# Side-chain swaps in a nanobody against a STAS/SEC14 protein

The target is a STAS/SEC14 domain-containing protein from Methylomonas.

Target sequence: MGYGLKWERIGVVKKFTEKVNDTEFMAATEDVQNNPNFGSILFVINDFSEVNDFEVTPPIIKAYFASVADAYRVNDKVKIAFITQDRELEAQINTFVHSSPLPYRSRVFKSVSEARNWCKGPKFKSP

Starting nanobody, numbered sequentially like the target: QVQLQESGGGLVQPGGSLRLSCAASGTISNIIIMGWYRQAPGKERELVASIVRTTIAVYAESVEGRFTISRDNVKNTLYLQMNSLKPEDTAMYYCRDFRGRSWGQGTQVTVSS

All structures and binding effects here are computed, not measured.

## I32->H

With I32->H, the binder is predicted to hold the target less firmly than the reference, the best design so far, which here is the starting nanobody.

In the binder's CDR1 loop, I32 packs against the target's E30, Q33 and N34 and hydrogen-bonds to E30 through its backbone. Histidine keeps all of this and adds a hydrogen bond to N34, so the contacts do not explain the loss. Possibly the new bond fails to repay the cost of taking a polar ring out of water.

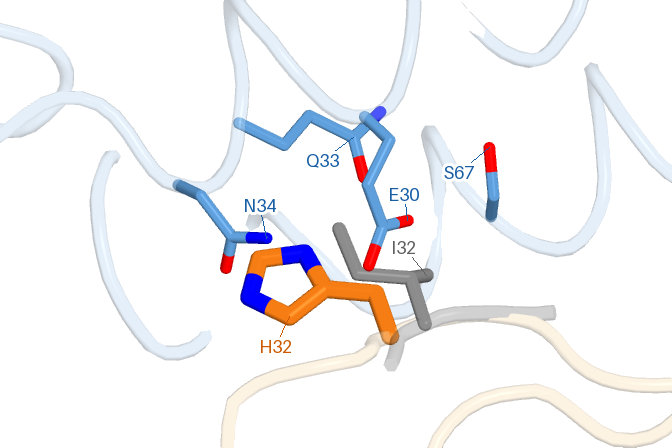
I32->H beside target E30, Q33, N34 and S67, with the old side chain gray, the new one orange and target residues blue, as in all close-ups. Each close-up shows one of several predicted models, with close polar atoms joined by dashes; the text goes by what most predictions agree on, which may be fewer bonds.

## R53->H + R99->G

The mutant R53->H + R99->G is predicted to be a looser binder than the reference.

R53 in CDR2 forms a salt bridge with the target's D70, which histidine only grazes. R99 in CDR3 packs on the target's E30 and pairs with both E30 and D31, whereas glycine has no side chain to offer. The binder's I33 also loses its backbone hydrogen bond to E30. Removing positive charge opposite acidic residues is a plausible cause, though the two swaps cannot be separated.

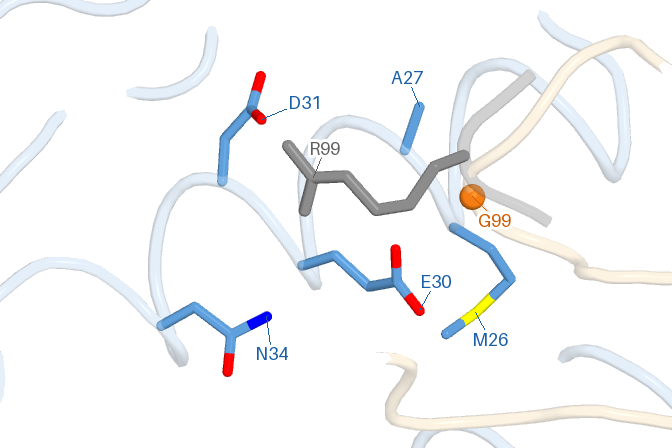
R99->G with target M26, A27, E30, D31 and N34.

## S50->T

When S50->T is introduced into the reference, predicted binding improves.

S50 in CDR2 only brushes the target's A63. Threonine lightly touches I60 as well, and the binder's V58 now packs on the target's P59. The added methyl group probably fills a little space beside this nonpolar patch. This mutant becomes the reference.

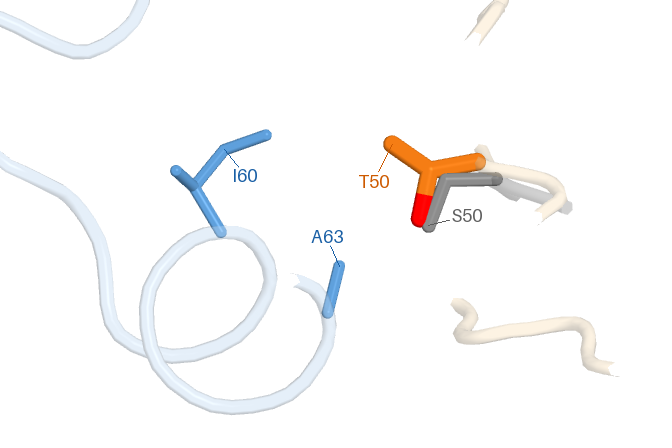
S50->T with target I60 and A63.

## I56->M + R99->K

Computed binding for I56->M + R99->K is essentially unaltered.

In CDR2, methionine rests on the target's A66 just as isoleucine does. In the current reference, R99 packs on the target's E30 without a steady salt bridge. Lysine packs on A27 and E30 and pairs with D31, while the binder's R96 gains a hydrogen bond to the target's T23. These additions bring no net advantage, and the reference stays.

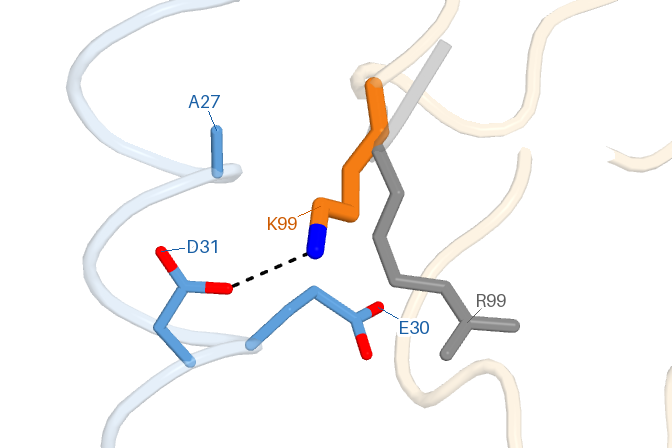
R99->K with target A27, E30 and D31.

## I33->V + R99->K

With I33->V + R99->K, the binder is expected to hold the target about as firmly as before.

The smaller valine preserves what I33 does in CDR1, packing on the target's M26 and bonding to E30 through its backbone. K99 again pairs with the target's D31, suggesting that either long, positive side chain suits this acidic spot. Neither swap is kept.

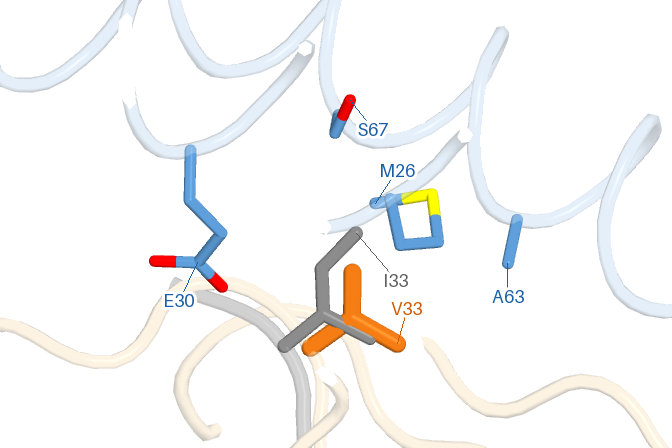
I33->V with target M26, E30, A63 and S67.

## I32->N + R96->Q

Combining I32->N + R96->Q gives a looser predicted binder than the reference.

Asparagine retains the contacts with the target's E30 but gives up isoleucine's packing on Q33 and N34. In CDR3, glutamine at 96 only skims the target's T23, as arginine does. The lost packing at 32 is the more visible cause, although a cost from R96->Q cannot be excluded.

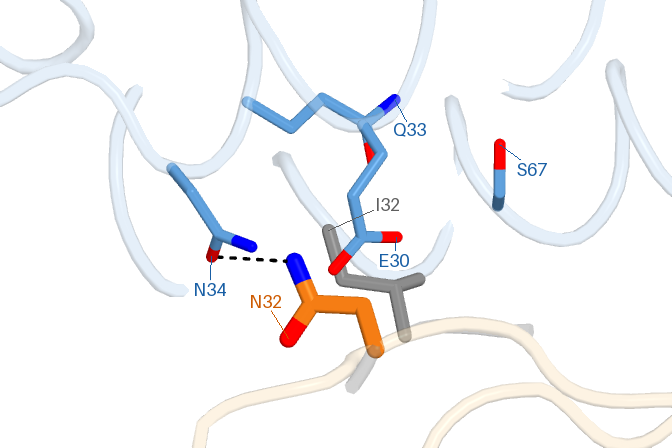
I32->N with target E30, Q33, N34 and S67.

## I56->T

Introducing I56->T leaves predicted binding essentially unchanged.

Threonine packs on the target's A66 as isoleucine does. Alanine offers only a methyl group, so a large hydrophobic partner may have little extra to gain. The reference keeps I56.

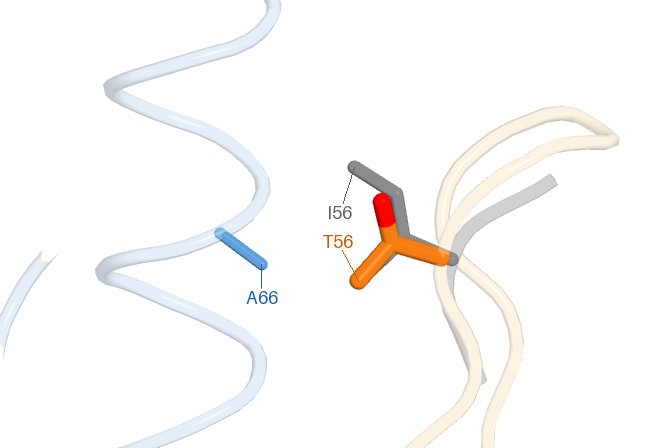
I56->T with target A66.

## I32->T + R96->Y

The computed result for I32->T + R96->Y is much weaker binding.

Threonine hydrogen-bonds to the target's E30 but loses isoleucine's packing on E30, Q33 and N34. Tyrosine at 96 packs on the target's T23 and hydrogen-bonds to it, yet the binder's framework residue Y37 loses its hydrogen bond to the target's D22. The new contacts apparently cannot make up for those lost, and either swap may contribute.

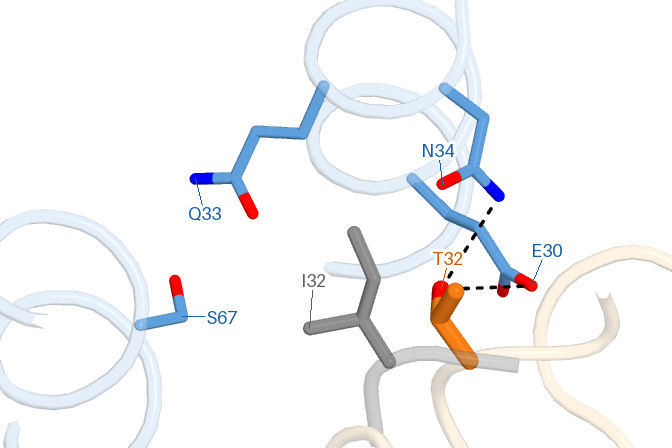
I32->T with target E30, Q33, N34 and S67.

## R53->V + V58->T

With R53->V + V58->T, the modelled hold on the target is far less firm.

Valine at 53 still packs on the target's D70 but cannot form a salt bridge, though it also removes a positive charge near the target's R73. V58 in CDR2 lies against the target's P59, K62 and A63, while threonine keeps only K62. The two are similar in shape, so the hydroxyl may be a poor match for this largely nonpolar surface. Both losses could matter.

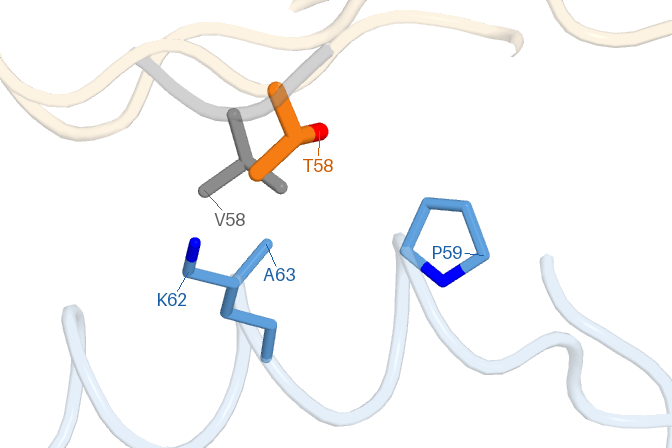
V58->T with target P59, K62 and A63.

## I33->F + F98->Y

The mutant I33->F + F98->Y is a tighter predicted binder than the reference.

Where I33 packs on the target's M26, phenylalanine spreads across M26, T29, E30 and S67, keeping the backbone bond to E30. In CDR3, Y98 preserves the packing of F98 on the target's M26 and I60, and the binder's T50 now settles against I60. The wider reach of F33 is an appealing explanation, but neither swap is tested alone. Both enter the reference.

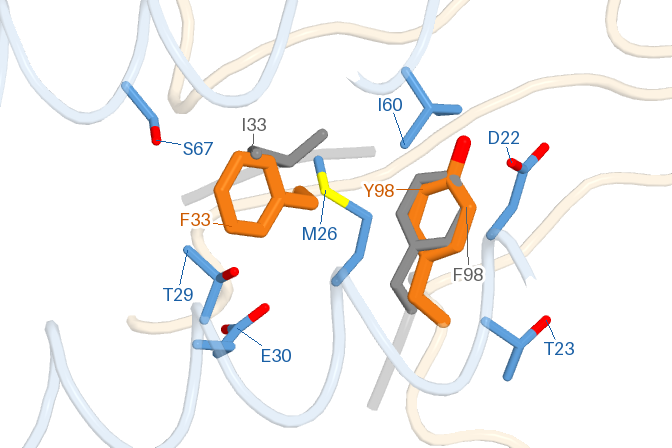
I33->F + F98->Y with target D22, T23, M26, T29, E30, I60 and S67.

## I31->R

When I31->R goes into the reference, predicted binding stays about the same.

Both side chains make only glancing contact with the target's E30 from this CDR1 position. Arginine forms no salt bridge, which suggests that an opposite charge nearby is of little use without the geometry to pair. The swap is not kept.

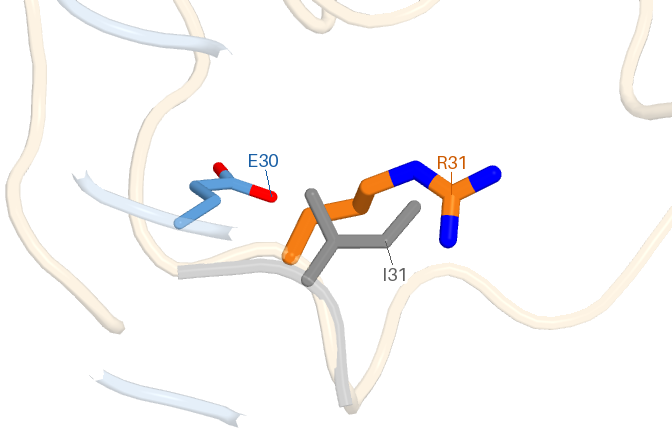
I31->R with target E30.

## I32->K + Y98->V

Computed binding for I32->K + Y98->V is far weaker.

Lysine keeps the contacts with the target's E30 and hydrogen-bonds to Q33, but no longer packs on Q33 or N34. Valine at 98 reaches the target's M26 but not I60. The damage spreads: the binder's N30 and F33 lose their backbone bonds to the target's N34 and E30, and T50 comes away from I60. I32 and Y98 may help seat their neighbors, though their separate shares are unknown.

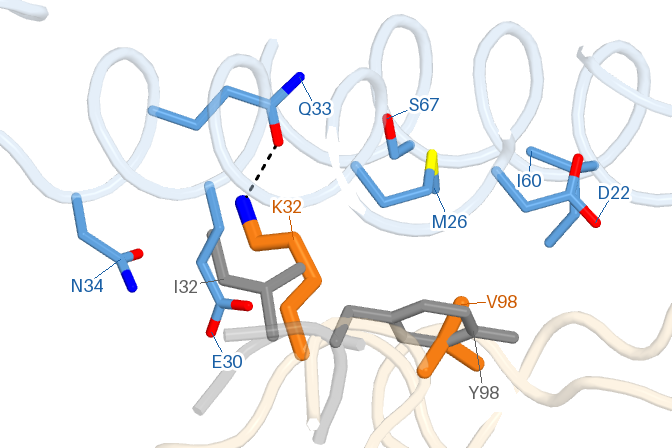
I32->K + Y98->V with target D22, M26, E30, Q33, N34, I60 and S67.

## I56->T + Y59->N

With I56->T + Y59->N, the binder is predicted to grip the target more firmly.

T56 again packs on the target's A66. Y59 in CDR2 has no steady target contact, asparagine just brushes the target's P59, and the binder's R99 gains packing on the target's A27. Since I56->T alone is neutral in an earlier reference, Y59->N or the combination probably brings the gain, but these small contact changes hardly explain it. Both swaps are carried forward.

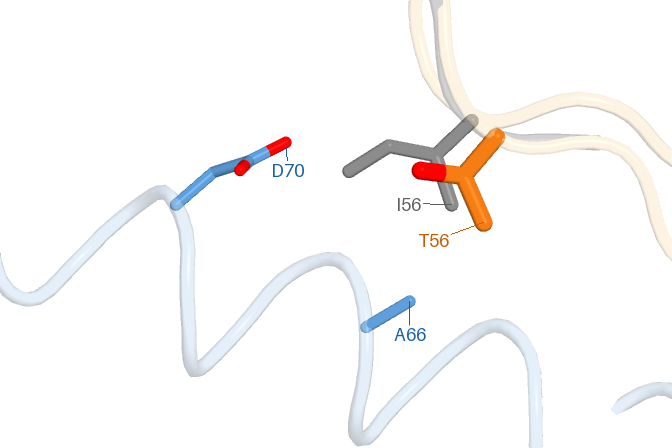
I56->T with target A66 and D70.

## T50->S + V52->H

The pair T50->S + V52->H yields a much looser predicted binder than the reference.

Returning to serine gives up the packing on the target's I60. In CDR2, V52 sits on the target's A63 and S67, whereas histidine sits on S67 and D70. The binder's R53 and T54 gain hydrogen bonds to the target's N34 and D70, but Y37 loses its bond to D22 and R99 leaves A27. Such scattered changes suggest that the larger ring shifts the binder, on top of undoing a helpful swap at 50.

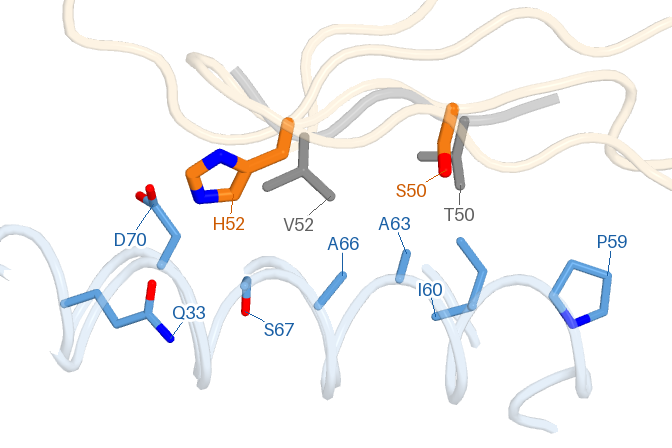
T50->S + V52->H with target Q33, P59, I60, A63, A66, S67 and D70.

## T56->S

Introducing T56->S has almost no effect on predicted binding.

Without threonine's methyl group, serine only grazes the target's A66. Together with the methionine and threonine results, this implies that the contact contributes little. The reference keeps T56.

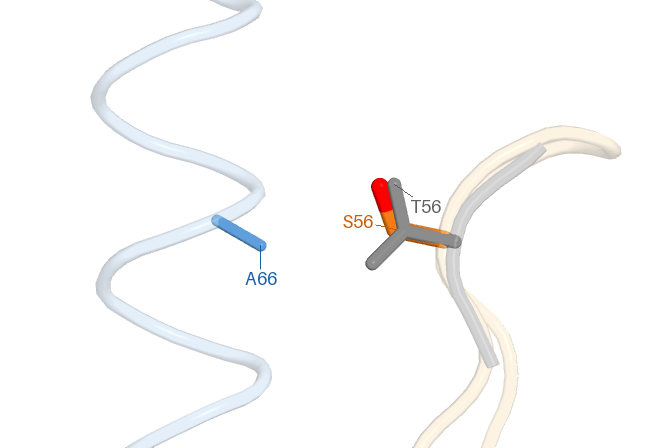
T56->S with target A66.

## N30->R

For N30->R, computed binding is effectively unaltered.

This CDR1 residue hydrogen-bonds to the target's N34 through its backbone, which arginine does equally well. The side chain seems to matter little, and the reference stays.

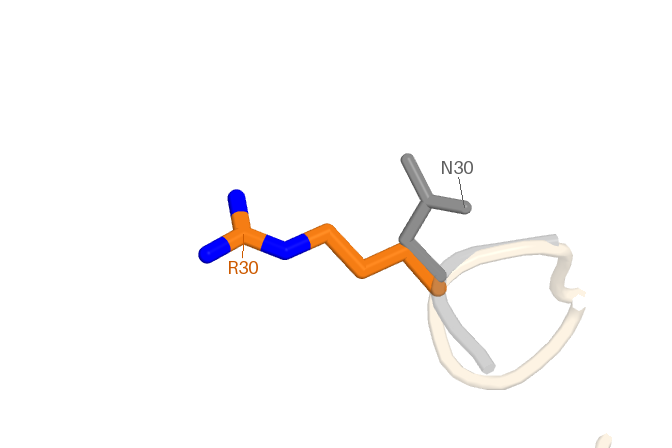
N30->R, with no target residue close enough to be drawn.

## The final design and what the target favors

The best design carries I33->F + S50->T + I56->T + Y59->N + F98->Y. It is predicted to bind far better than the starting nanobody, with a confidently modelled interface.

Final sequence: QVQLQESGGGLVQPGGSLRLSCAASGTISNIIFMGWYRQAPGKERELVATIVRTTTAVNAESVEGRFTISRDNVKNTLYLQMNSLKPEDTAMYYCRDYRGRSWGQGTQVTVSS

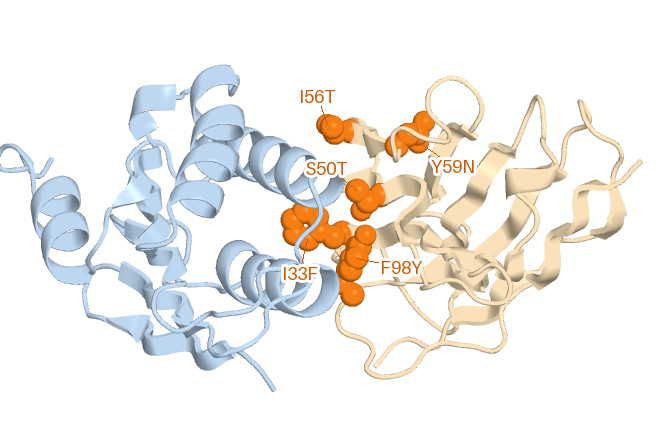
The whole final complex, with the target pale blue, the binder pale orange and the side chains that differ from the start as orange spheres.

The predictions favor close packing against the target's helices, around M26 to N34 and P59 to S67. On the binder, that means isoleucine at 32, aromatic rings at 33 and 98 around the target's M26, and compact, branched side chains at T50, V52 and V58. The framework adds L47 against the target's P59 and I60, and Y37 bonded to D22.

A long, positive side chain at binder position 99 suits the target's E30 and D31. R53 and R96 are safest retained, although the evidence comes only from paired swaps and R53 has no steady contact in the final model. N59 is favored alongside T56 for unclear reasons, while positions 30, 31 and 56 tolerate the swaps tried.

The predictions argue against polar or charged replacements for I32 and, less cleanly, against shrinking 98, enlarging 52 or making 58 polar. Several mutants gain hydrogen bonds and still fare worse, so the models favor preserving nonpolar fit over trading it for a new polar contact.